Biochemist: How does a binder grip a surface where greasy side chains lie among charged ones, covering the first without stranding the second away from water? That is the problem at this site on a CinA family protein from Leucobacter, and we begin with an 80-residue minibinder.

The target is: MTTSRLGQEVVSRATRLTARIAIAESLTGGMLTDAIVSIPGASHVLNGGIVAYDTSLKRTLLGVDAELLRRQGPVDREVAIQMAAGVRVACATPRTTSAAAPAEFGIATTGVAGPDPDPQTGQPAGTVWIAVAWDGGVECEELACSGDRAAVREATVVRALQLLHRVLEIVEYAAPHRACPDSRYAGGETVTADRGDPVP

The starting binder is: MSEEVERAVEDLRIILKFFLKSTGVKSVSREILERIVRNPERFREFLEDLKRELERDGSEEAKKLIKKVDRLLEKIEKSS

Modelled complex:
């Protein structure tokens, strides 16, 4: 599934769920946020993104535990999980008449884009953690990306969108049933993306 | 919970593990998966979507999982 098609699926599912997304980035530098912003309708589902590039900003902006960062460095499973959970709150927005509410879903990327290993831990270029957090749980994935700095950042965005899309899909299928926009197609893939690729 | 539902939840979890690659303890809860399994139309729709993804993947593991998906779809069909 291409980045554009993944982004369209994420926006479509979050819209049907009436769910908001917040994004925490490090190595991807805003590319993941942009992959969602570029999709028509993103304003209905995206609360915002925070690029916590310096390790200390993971603590001060996203609430990642200081002792964890000291022990494990910035590229770590639990760091990614805390970034995903923290950005839900950091990007809380007002809804209709209520006080600001956290995003229903948070997603985080943190990793070593390269070419050098992480200076704190020695983890090699291409080491990445992604995480999605929501009230129903947490999913995370470790990547070992190949290629140069640009390739690592791009692969991270693709995998992050894939993980977020899968989580949204699971949550959507578990939700109470309502008339499905895809009733005209049994296949579940929709042509609602306006130029949704008819090809994956 | 019926034995059939428990097996279907476990089978669905195995299929989803292929896609999620999760290494954490806080994975998708059994309650969420059970809601899907207990709604045959939603379960069928989800399994059909997952099957298309597995077919595009084409790996040997994906082919084994397609067989598991097909067995689940057959059970849903016989139950309806």
């Amino acid at each position: 599934m291409t980045t554009s098609r993944l982004g369209q699926e994420v926006v479509s599912r979050a819209t049907r769920l009436t769910a908001r997304i917040a994004i925490a980035e490090s190595l991807t530098g805003g590319m993941l946020t942009d992959a969602i912003v570029s999709i028509p309708g993103a304003s209905h589902v995206l609360n915002g993104g925070i690029v916590a590039y310096d390790t200390s900003l993971k603590r001060t902006l996203l609430g990642v535990d200081a002792e964890l960062l000291r022990r494990q460095g910035p590229v770590d499973r639990e760091v990614a999980i805390q970034m995903a959970a923290g950005v839900r709150v950091a990007c809380a927005t007002p809804r209709t008449t209520s006080a600001a509410a956290p995003a229903e879903f948070g997603i985080a990327t943190t990793g070593v884009a390269g070419p050098d290993p992480d200076p704190q831990t020695g983890q090699p270029a291409g080491t990445v953690w992604i995480a999605v957090a929501w009230d129903g749980g947490v999913e995370c994935e470790e990547l070992a990306c190949s290629g140069d700095r640009a390739a690592v950042r791009e692969a991270t965005v693709v995998r992050a969108l894939q993980l977020l899309h899968r989580v949204l899909e699971i949550v959507e299928y578990a939700a109470p049933h309502r008339a499905c926009p895809d009733s005209r197609y049994a296949g579940g893939e929709t042509v609602t993306a306006d130029r949704g690729d008819p090809v994956p | 919970m019926s034995e059939e539902v428990e097996r279907a939840v476990e089978d669905l979890r195995i299929i989803l593990k292929f896609f999620l690659k999760s290494t954490g303890v806080k994975s998708v809860s059994r309650e969420i998966l059970e809601r899907i399994v207990r709604n045959p139309e939603r379960f069928r729709e989800f399994l059909e979507d997952l099957k298309r993804e597995l077919e595009r993947d084409g790996s040997e593991e994906a082919k084994k999982l397609i067989k598991k998906v097909d067995r689940l779809l057959e059970k849903i069909e016989k139950s309806s």

Structural biologist: Both the structures and the binding outcomes here are computed, not measured. A target helix presents Ile170 and Tyr173 amid Arg166, Glu169 and Glu172, while neighbouring strands offer Trp134, Val138, Glu139 and Cys140. The binder meets them with three helices and the loop after its first helix. Each candidate is made from, and compared with, the best design so far, the incumbent.

Biochemist: Summarise the consequence of Glu53→Ile for binding.

Structural biologist: Greatly reduced binding is predicted. Glu53, on the binder's third helix, forms a salt bridge with target Arg166. Isoleucine has no charge to offer, and the candidate finds no reliable placement, which suggests that the charge pairing matters.

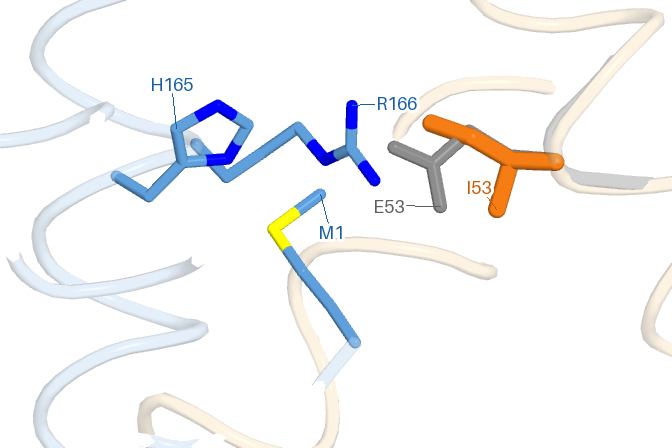
Glu53→Ile is overlaid on the incumbent's pose near target His165 and Arg166, with the old side chain gray, the new one orange and target residues blue. Here and below, any dashes link polar atoms that lie close in one sampled model; the text counts only contacts that most of the models share.

Biochemist: Predict what Phe46→Leu does to target engagement.

Structural biologist: Probably much weaker engagement. Phe46, also on the third helix, lies against target Glu169, Ile170 and Tyr173, whereas the smaller leucine reaches only Tyr173. In this design, the ring's broader coverage seems hard to spare.

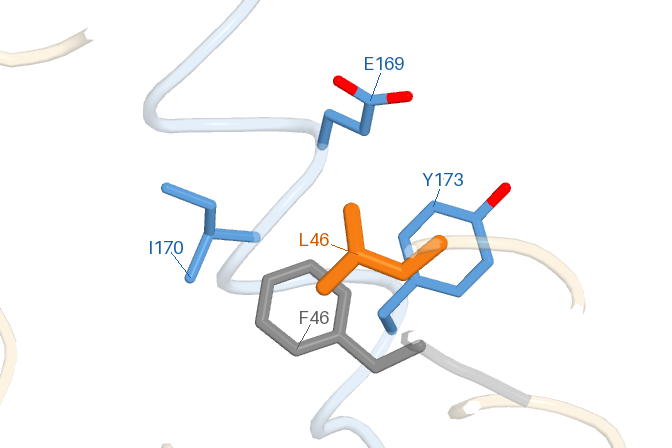
Phe46→Leu is shown beside target Glu169, Ile170 and Tyr173.

Biochemist: Following Arg42→Tyr, how does the binder compare with the incumbent?

Structural biologist: It is predicted to bind far worse. From the third helix, Arg42 hydrogen bonds to the backbone of target Glu172 and rests against Tyr173 and His177. The tyrosine candidate has no dependable pose; perhaps a rigid ring cannot reproduce arginine's flexible reach.

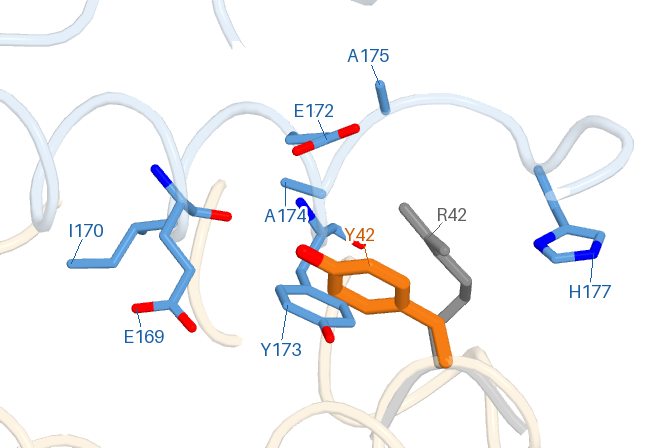
Arg42→Tyr is overlaid on the incumbent's pose near target Glu172, Tyr173 and His177.

Biochemist: If the binder carried Arg42→Glu, would binding get stronger?

Structural biologist: No, it is expected to weaken sharply, again without a settled pose. Glutamate cannot donate arginine's hydrogen bond, and it would bring negative charge toward target Glu172. Both replacements point to a preference for a long, positive donor.

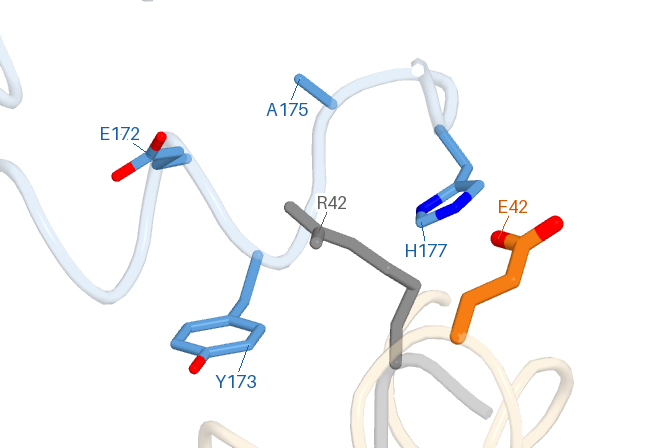
Arg42→Glu is overlaid on the incumbent's pose beside target Glu172, Tyr173 and His177.

Biochemist: What is the binding consequence of Val28→Met?

Structural biologist: Enhanced binding is predicted, and this becomes the incumbent. In the binder's loop, Val28 touches target Trp134, Glu139 and Ile170. Methionine keeps the Trp134 and Ile170 contacts and the backbone hydrogen bond to Glu139, and also reaches Val167. Filling that hydrophobic patch more fully seems to outweigh the loss of hydrogen bonds from binder Lys26 and Ser27, and of binder Ile32's contact with target Ala174.

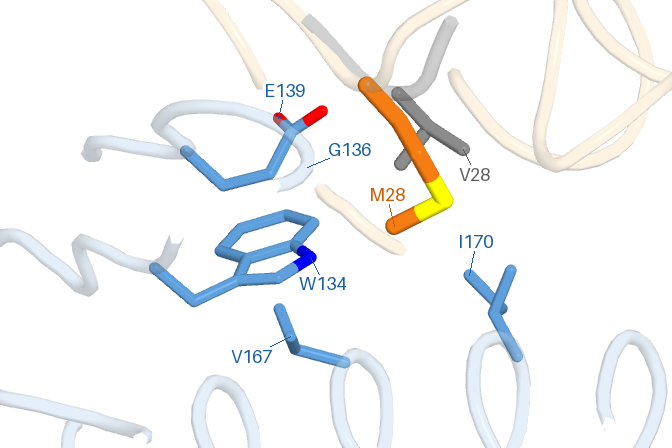
Val28→Met is shown among target Trp134, Glu139, Val167 and Ile170.

Biochemist: What do you predict for engagement with Met28→Pro?

Structural biologist: Probably weaker engagement. Proline only grazes target Glu139 and Ile170, and the binder shifts, picking up contacts through its Leu20 and Ser27 that do not make up the difference. Proline lacks both methionine's length and a backbone NH, which plausibly explains the lost packing and hydrogen bond.

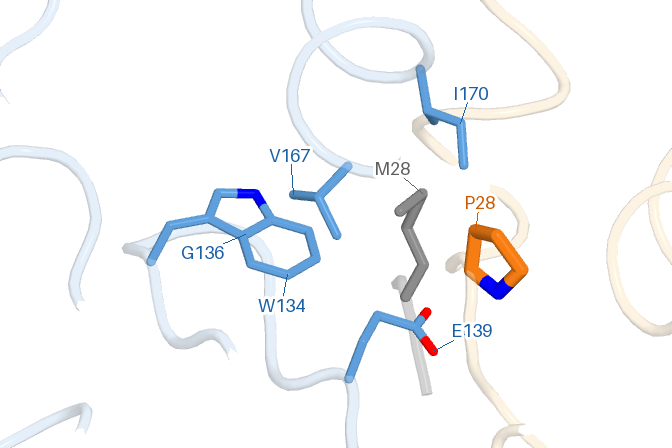
Met28→Pro is shown with target Trp134, Glu139, Val167 and Ile170.

Biochemist: How does Phe19→His compare with the incumbent?

Structural biologist: It binds far worse in the prediction. Phe19, on the first helix, leans against target Arg166. Histidine keeps that contact and adds a hydrogen bond to it, but the pose moves: binder Met28 leaves target Trp134, and binder Ile32 trades target Gly136 for Ile170. The smaller, more polar ring may seat the binder less well.

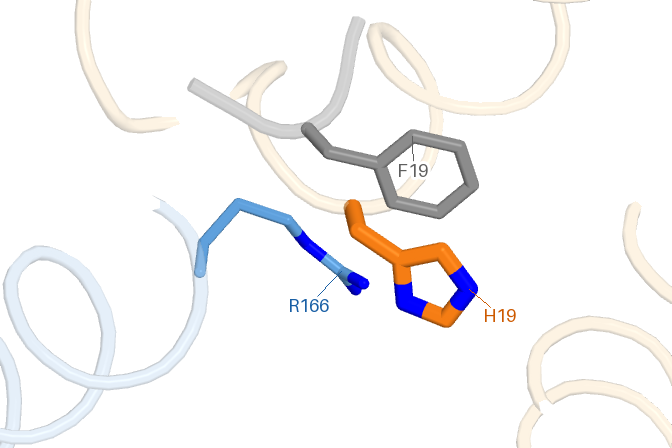
Phe19→His is shown against target Arg166.

Biochemist: Would Ile32→Asp + Ile36→Phe strengthen binding?

Structural biologist: No, predicted binding falls steeply, and no convincing complex emerges. On the binder's second helix, Ile32 covers target Trp134 and Gly136, while Ile36 covers target Tyr173 and Ala174. Burying aspartate's charge could be costly, and phenylalanine could crowd its neighbours, but their effects cannot be separated.

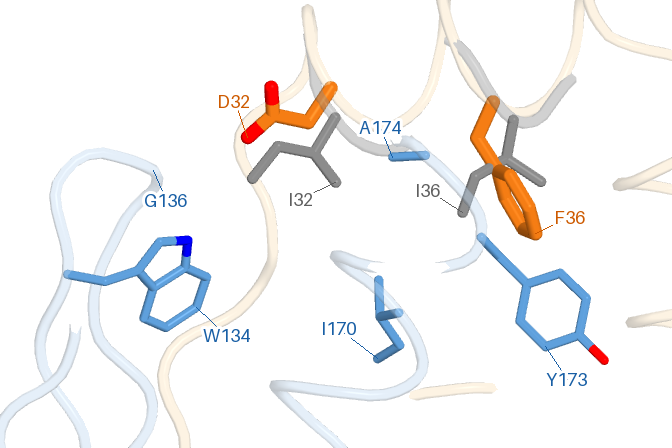
Ile32→Asp + Ile36→Phe is overlaid on the incumbent's pose near target Trp134, Gly136, Tyr173 and Ala174.

Biochemist: Sum up the effect of Leu16→Phe + Phe46→Ile.

Structural biologist: Greatly reduced binding is predicted, with the placement left uncertain. Binder Leu16, on the first helix, and Phe46 both touch target Ile170. Enlarging one while shrinking and branching the other may spoil that fit, though either mutation alone could be responsible.

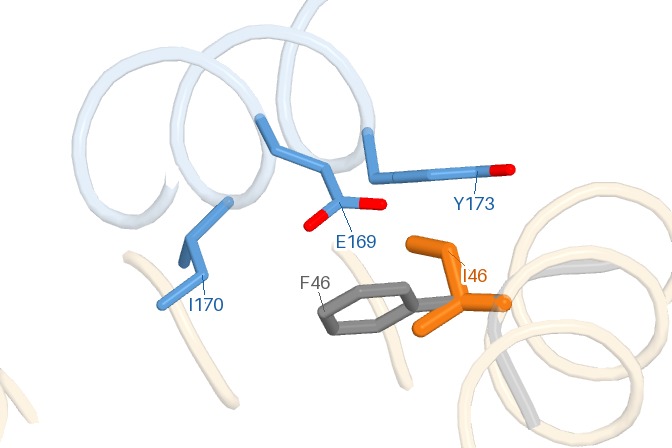
Phe46→Ile is overlaid on the incumbent's pose beside target Glu169, Ile170 and Tyr173.

Biochemist: Predict the consequence of Phe19→Tyr for engagement.

Structural biologist: Probably stronger engagement, and it becomes the incumbent. The ring still lies against target Arg166, while the residue gains a backbone hydrogen bond to that arginine and a side-chain one to Glu169. The hydroxyl appears to add a polar partner without sacrificing packing. Nearby, binder Leu20 gains target Ile170, binder Lys21 reaches target Arg159, and binder Thr23 pairs backbones with target Cys140, although binder Arg35 and Arg42 give up some contact.

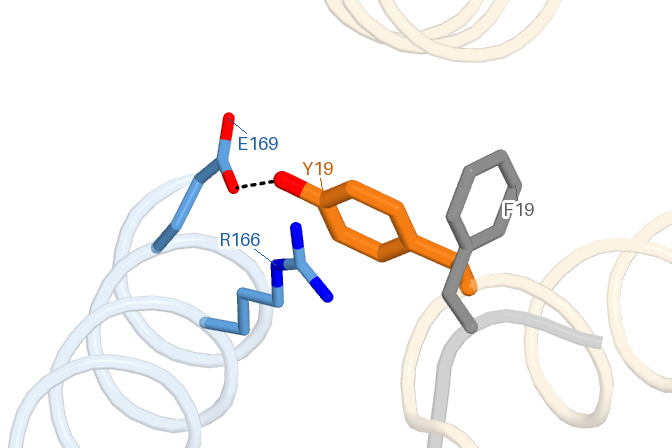
Phe19→Tyr is shown with target Arg166 and Glu169.

Biochemist: Following Leu20→Val + Phe46→Leu, how does the binder compare?

Structural biologist: It is modelled as binding far worse, with no trustworthy pose. Leu20, on the first helix, spans target Glu139, Leu163, Arg166 and Ile170, while binder Phe46 covers the target helix around Ile170. Shortening both may leave that region underpacked, but valine's own share is unknown.

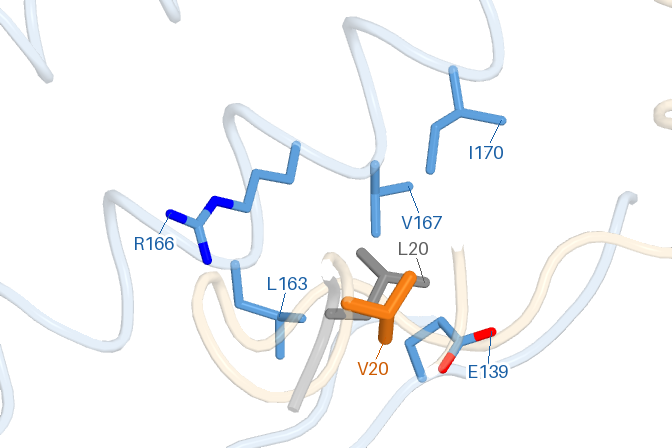
Leu20→Val is overlaid on the incumbent's pose among target Glu139, Leu163, Arg166 and Ile170.

Biochemist: If the binder carried Tyr19→Asp, would it bind more strongly?

Structural biologist: No, it is predicted to bind much more weakly. Aspartate makes a salt bridge with target Arg166, but tyrosine's packing and hydrogen bonds disappear, as does binder Lys21's contact with target Arg159. At this position, an opposite charge seems a poor substitute for a large aromatic ring.

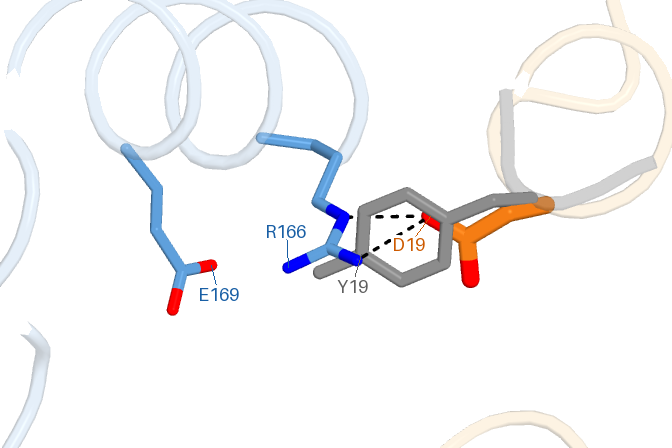
Tyr19→Asp is shown beside target Arg166 and Glu169.

Biochemist: Summarise the consequence of Gly24→Ser + Ser27→Gly.

Structural biologist: Enhanced binding is predicted, so both mutations join the incumbent. The old loop residues only skim the target. Now Ser24 hydrogen bonds to the backbone of target Val138 and rests on Glu139, while binder Gly27 pairs backbones with Val138. Binder Ser22 also engages target Glu139 and Cys140, and binder Arg42 bonds to the backbone of target Ala175. Glycine's flexibility may let the loop settle along the strand, but neither mutation can be credited alone.

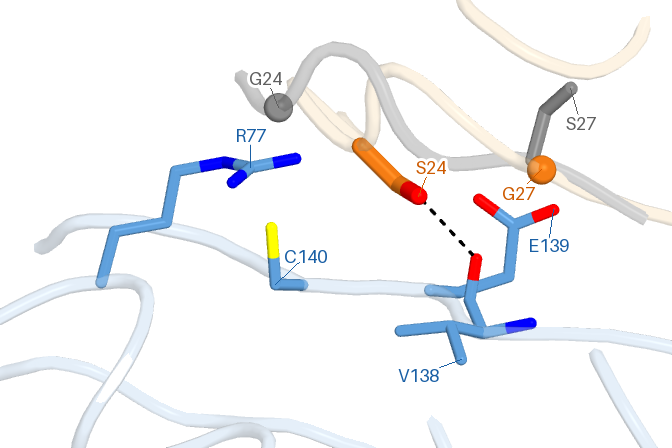
Gly24→Ser + Ser27→Gly is shown with target Arg77, Val138, Glu139 and Cys140.

Biochemist: What should Val25→Pro + Phe46→Leu do to engagement?

Structural biologist: Probably strengthen it, and both are carried forward. Like valine, Pro25 in the loop merely brushes target Arg77. Leu46 keeps target Tyr173 but loses Ile170. Elsewhere, binder Glu53 regains its salt bridge with target Arg166, and binder Arg42 loses its bond to target Ala175. These contacts do not fully explain the gain, since Phe46→Leu alone is very damaging in the starting design. Proline may stiffen the loop usefully, or the intervening mutations may make leucine acceptable.

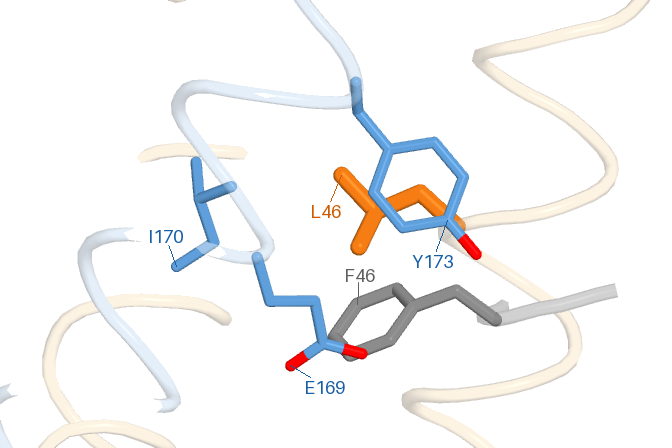
Phe46→Leu is shown near target Glu169, Ile170 and Tyr173.

Biochemist: With Glu41→Asn + Leu46→Gln, how does the binder compare with the incumbent?

Structural biologist: It is predicted to bind worse. Position 41, on the third helix, makes no lasting target contact in either form. Gln46 touches and hydrogen bonds to target Glu169 and Tyr173, and some contacts appear elsewhere, but binder Ile36 loses Tyr173 and binder Arg42 loses its bond to target Glu172. The new bonds may not repay those losses and the cost of removing an amide from water.

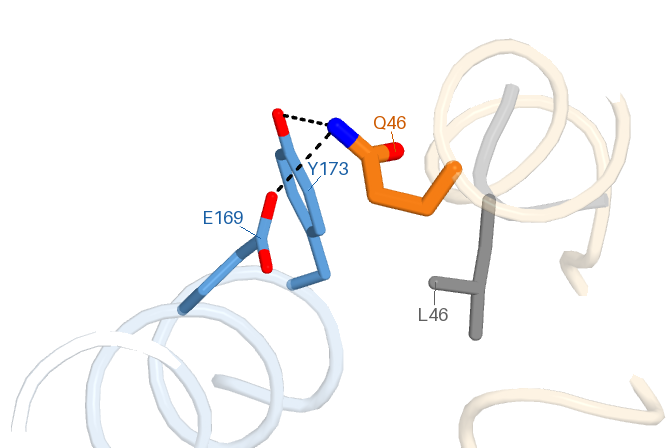
Leu46→Gln is shown beside target Glu169 and Tyr173.

Biochemist: Would Ser24→Ala + Leu46→Val make binding stronger?

Structural biologist: No, it is expected to weaken. Ala24 touches target Val138 and Glu139 but has no hydroxyl to bond to the Val138 backbone. Val46 still meets target Tyr173, as binder Phe43 now does, yet that tyrosine loses its packing with binder Ile36 and its hydrogen bond with binder Asp49. Either mutation could account for the decline.

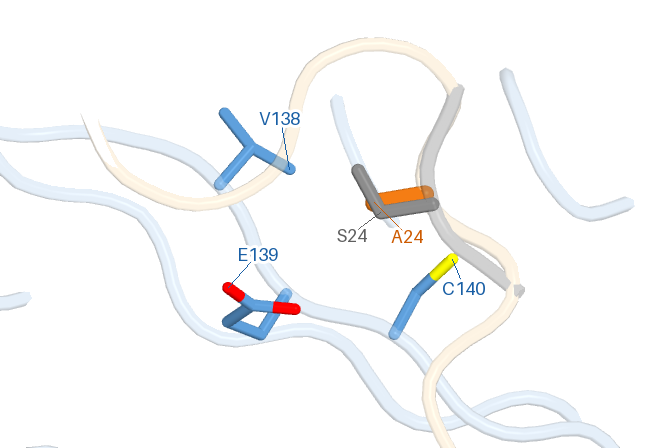
Ser24→Ala is shown with target Val138, Glu139 and Cys140.

Biochemist: Which design comes out best overall?

Structural biologist: The one carrying Phe19→Tyr + Gly24→Ser + Val25→Pro + Ser27→Gly + Val28→Met + Phe46→Leu. Its predicted binding is far better than the starting binder's, and its interface is modelled with confidence.

Its sequence is: MSEEVERAVEDLRIILKFYLKSTSPKGMSREILERIVRNPERFRELLEDLKRELERDGSEEAKKLIKKVDRLLEKIEKSS

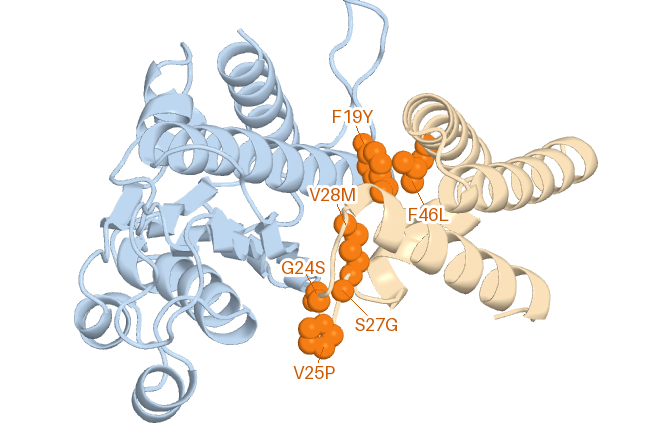
The whole final complex is shown with the target pale blue, the binder pale orange and the side chains that differ from the start as orange spheres.

Biochemist: So what does this target want from a binder?

Structural biologist: The predictions favor hydrophobic coverage edged with well-placed polar groups. That means a long nonpolar side chain at binder position 28, reaching target Trp134, Val167 and Ile170, and tyrosine at 19, lying on target Arg166 while bonding to Glu169. Binder Leu16, Leu20, Ile32 and Ile36 complete the packing, though the evidence for keeping them comes from paired mutations. In the binder's loop, they favor Ser24 with Gly27 along the target strand, and Pro25 in company with Leu46. Position 46 seems best kept hydrophobic against target Tyr173, its preferred size depending on context.

They also favor keeping binder Arg42 for the backbone of target Glu172, and binder Glu53 for target Arg166. They argue against proline at 28, histidine or aspartate at 19, and assuming that an extra hydrogen bond or salt bridge will compensate for lost packing.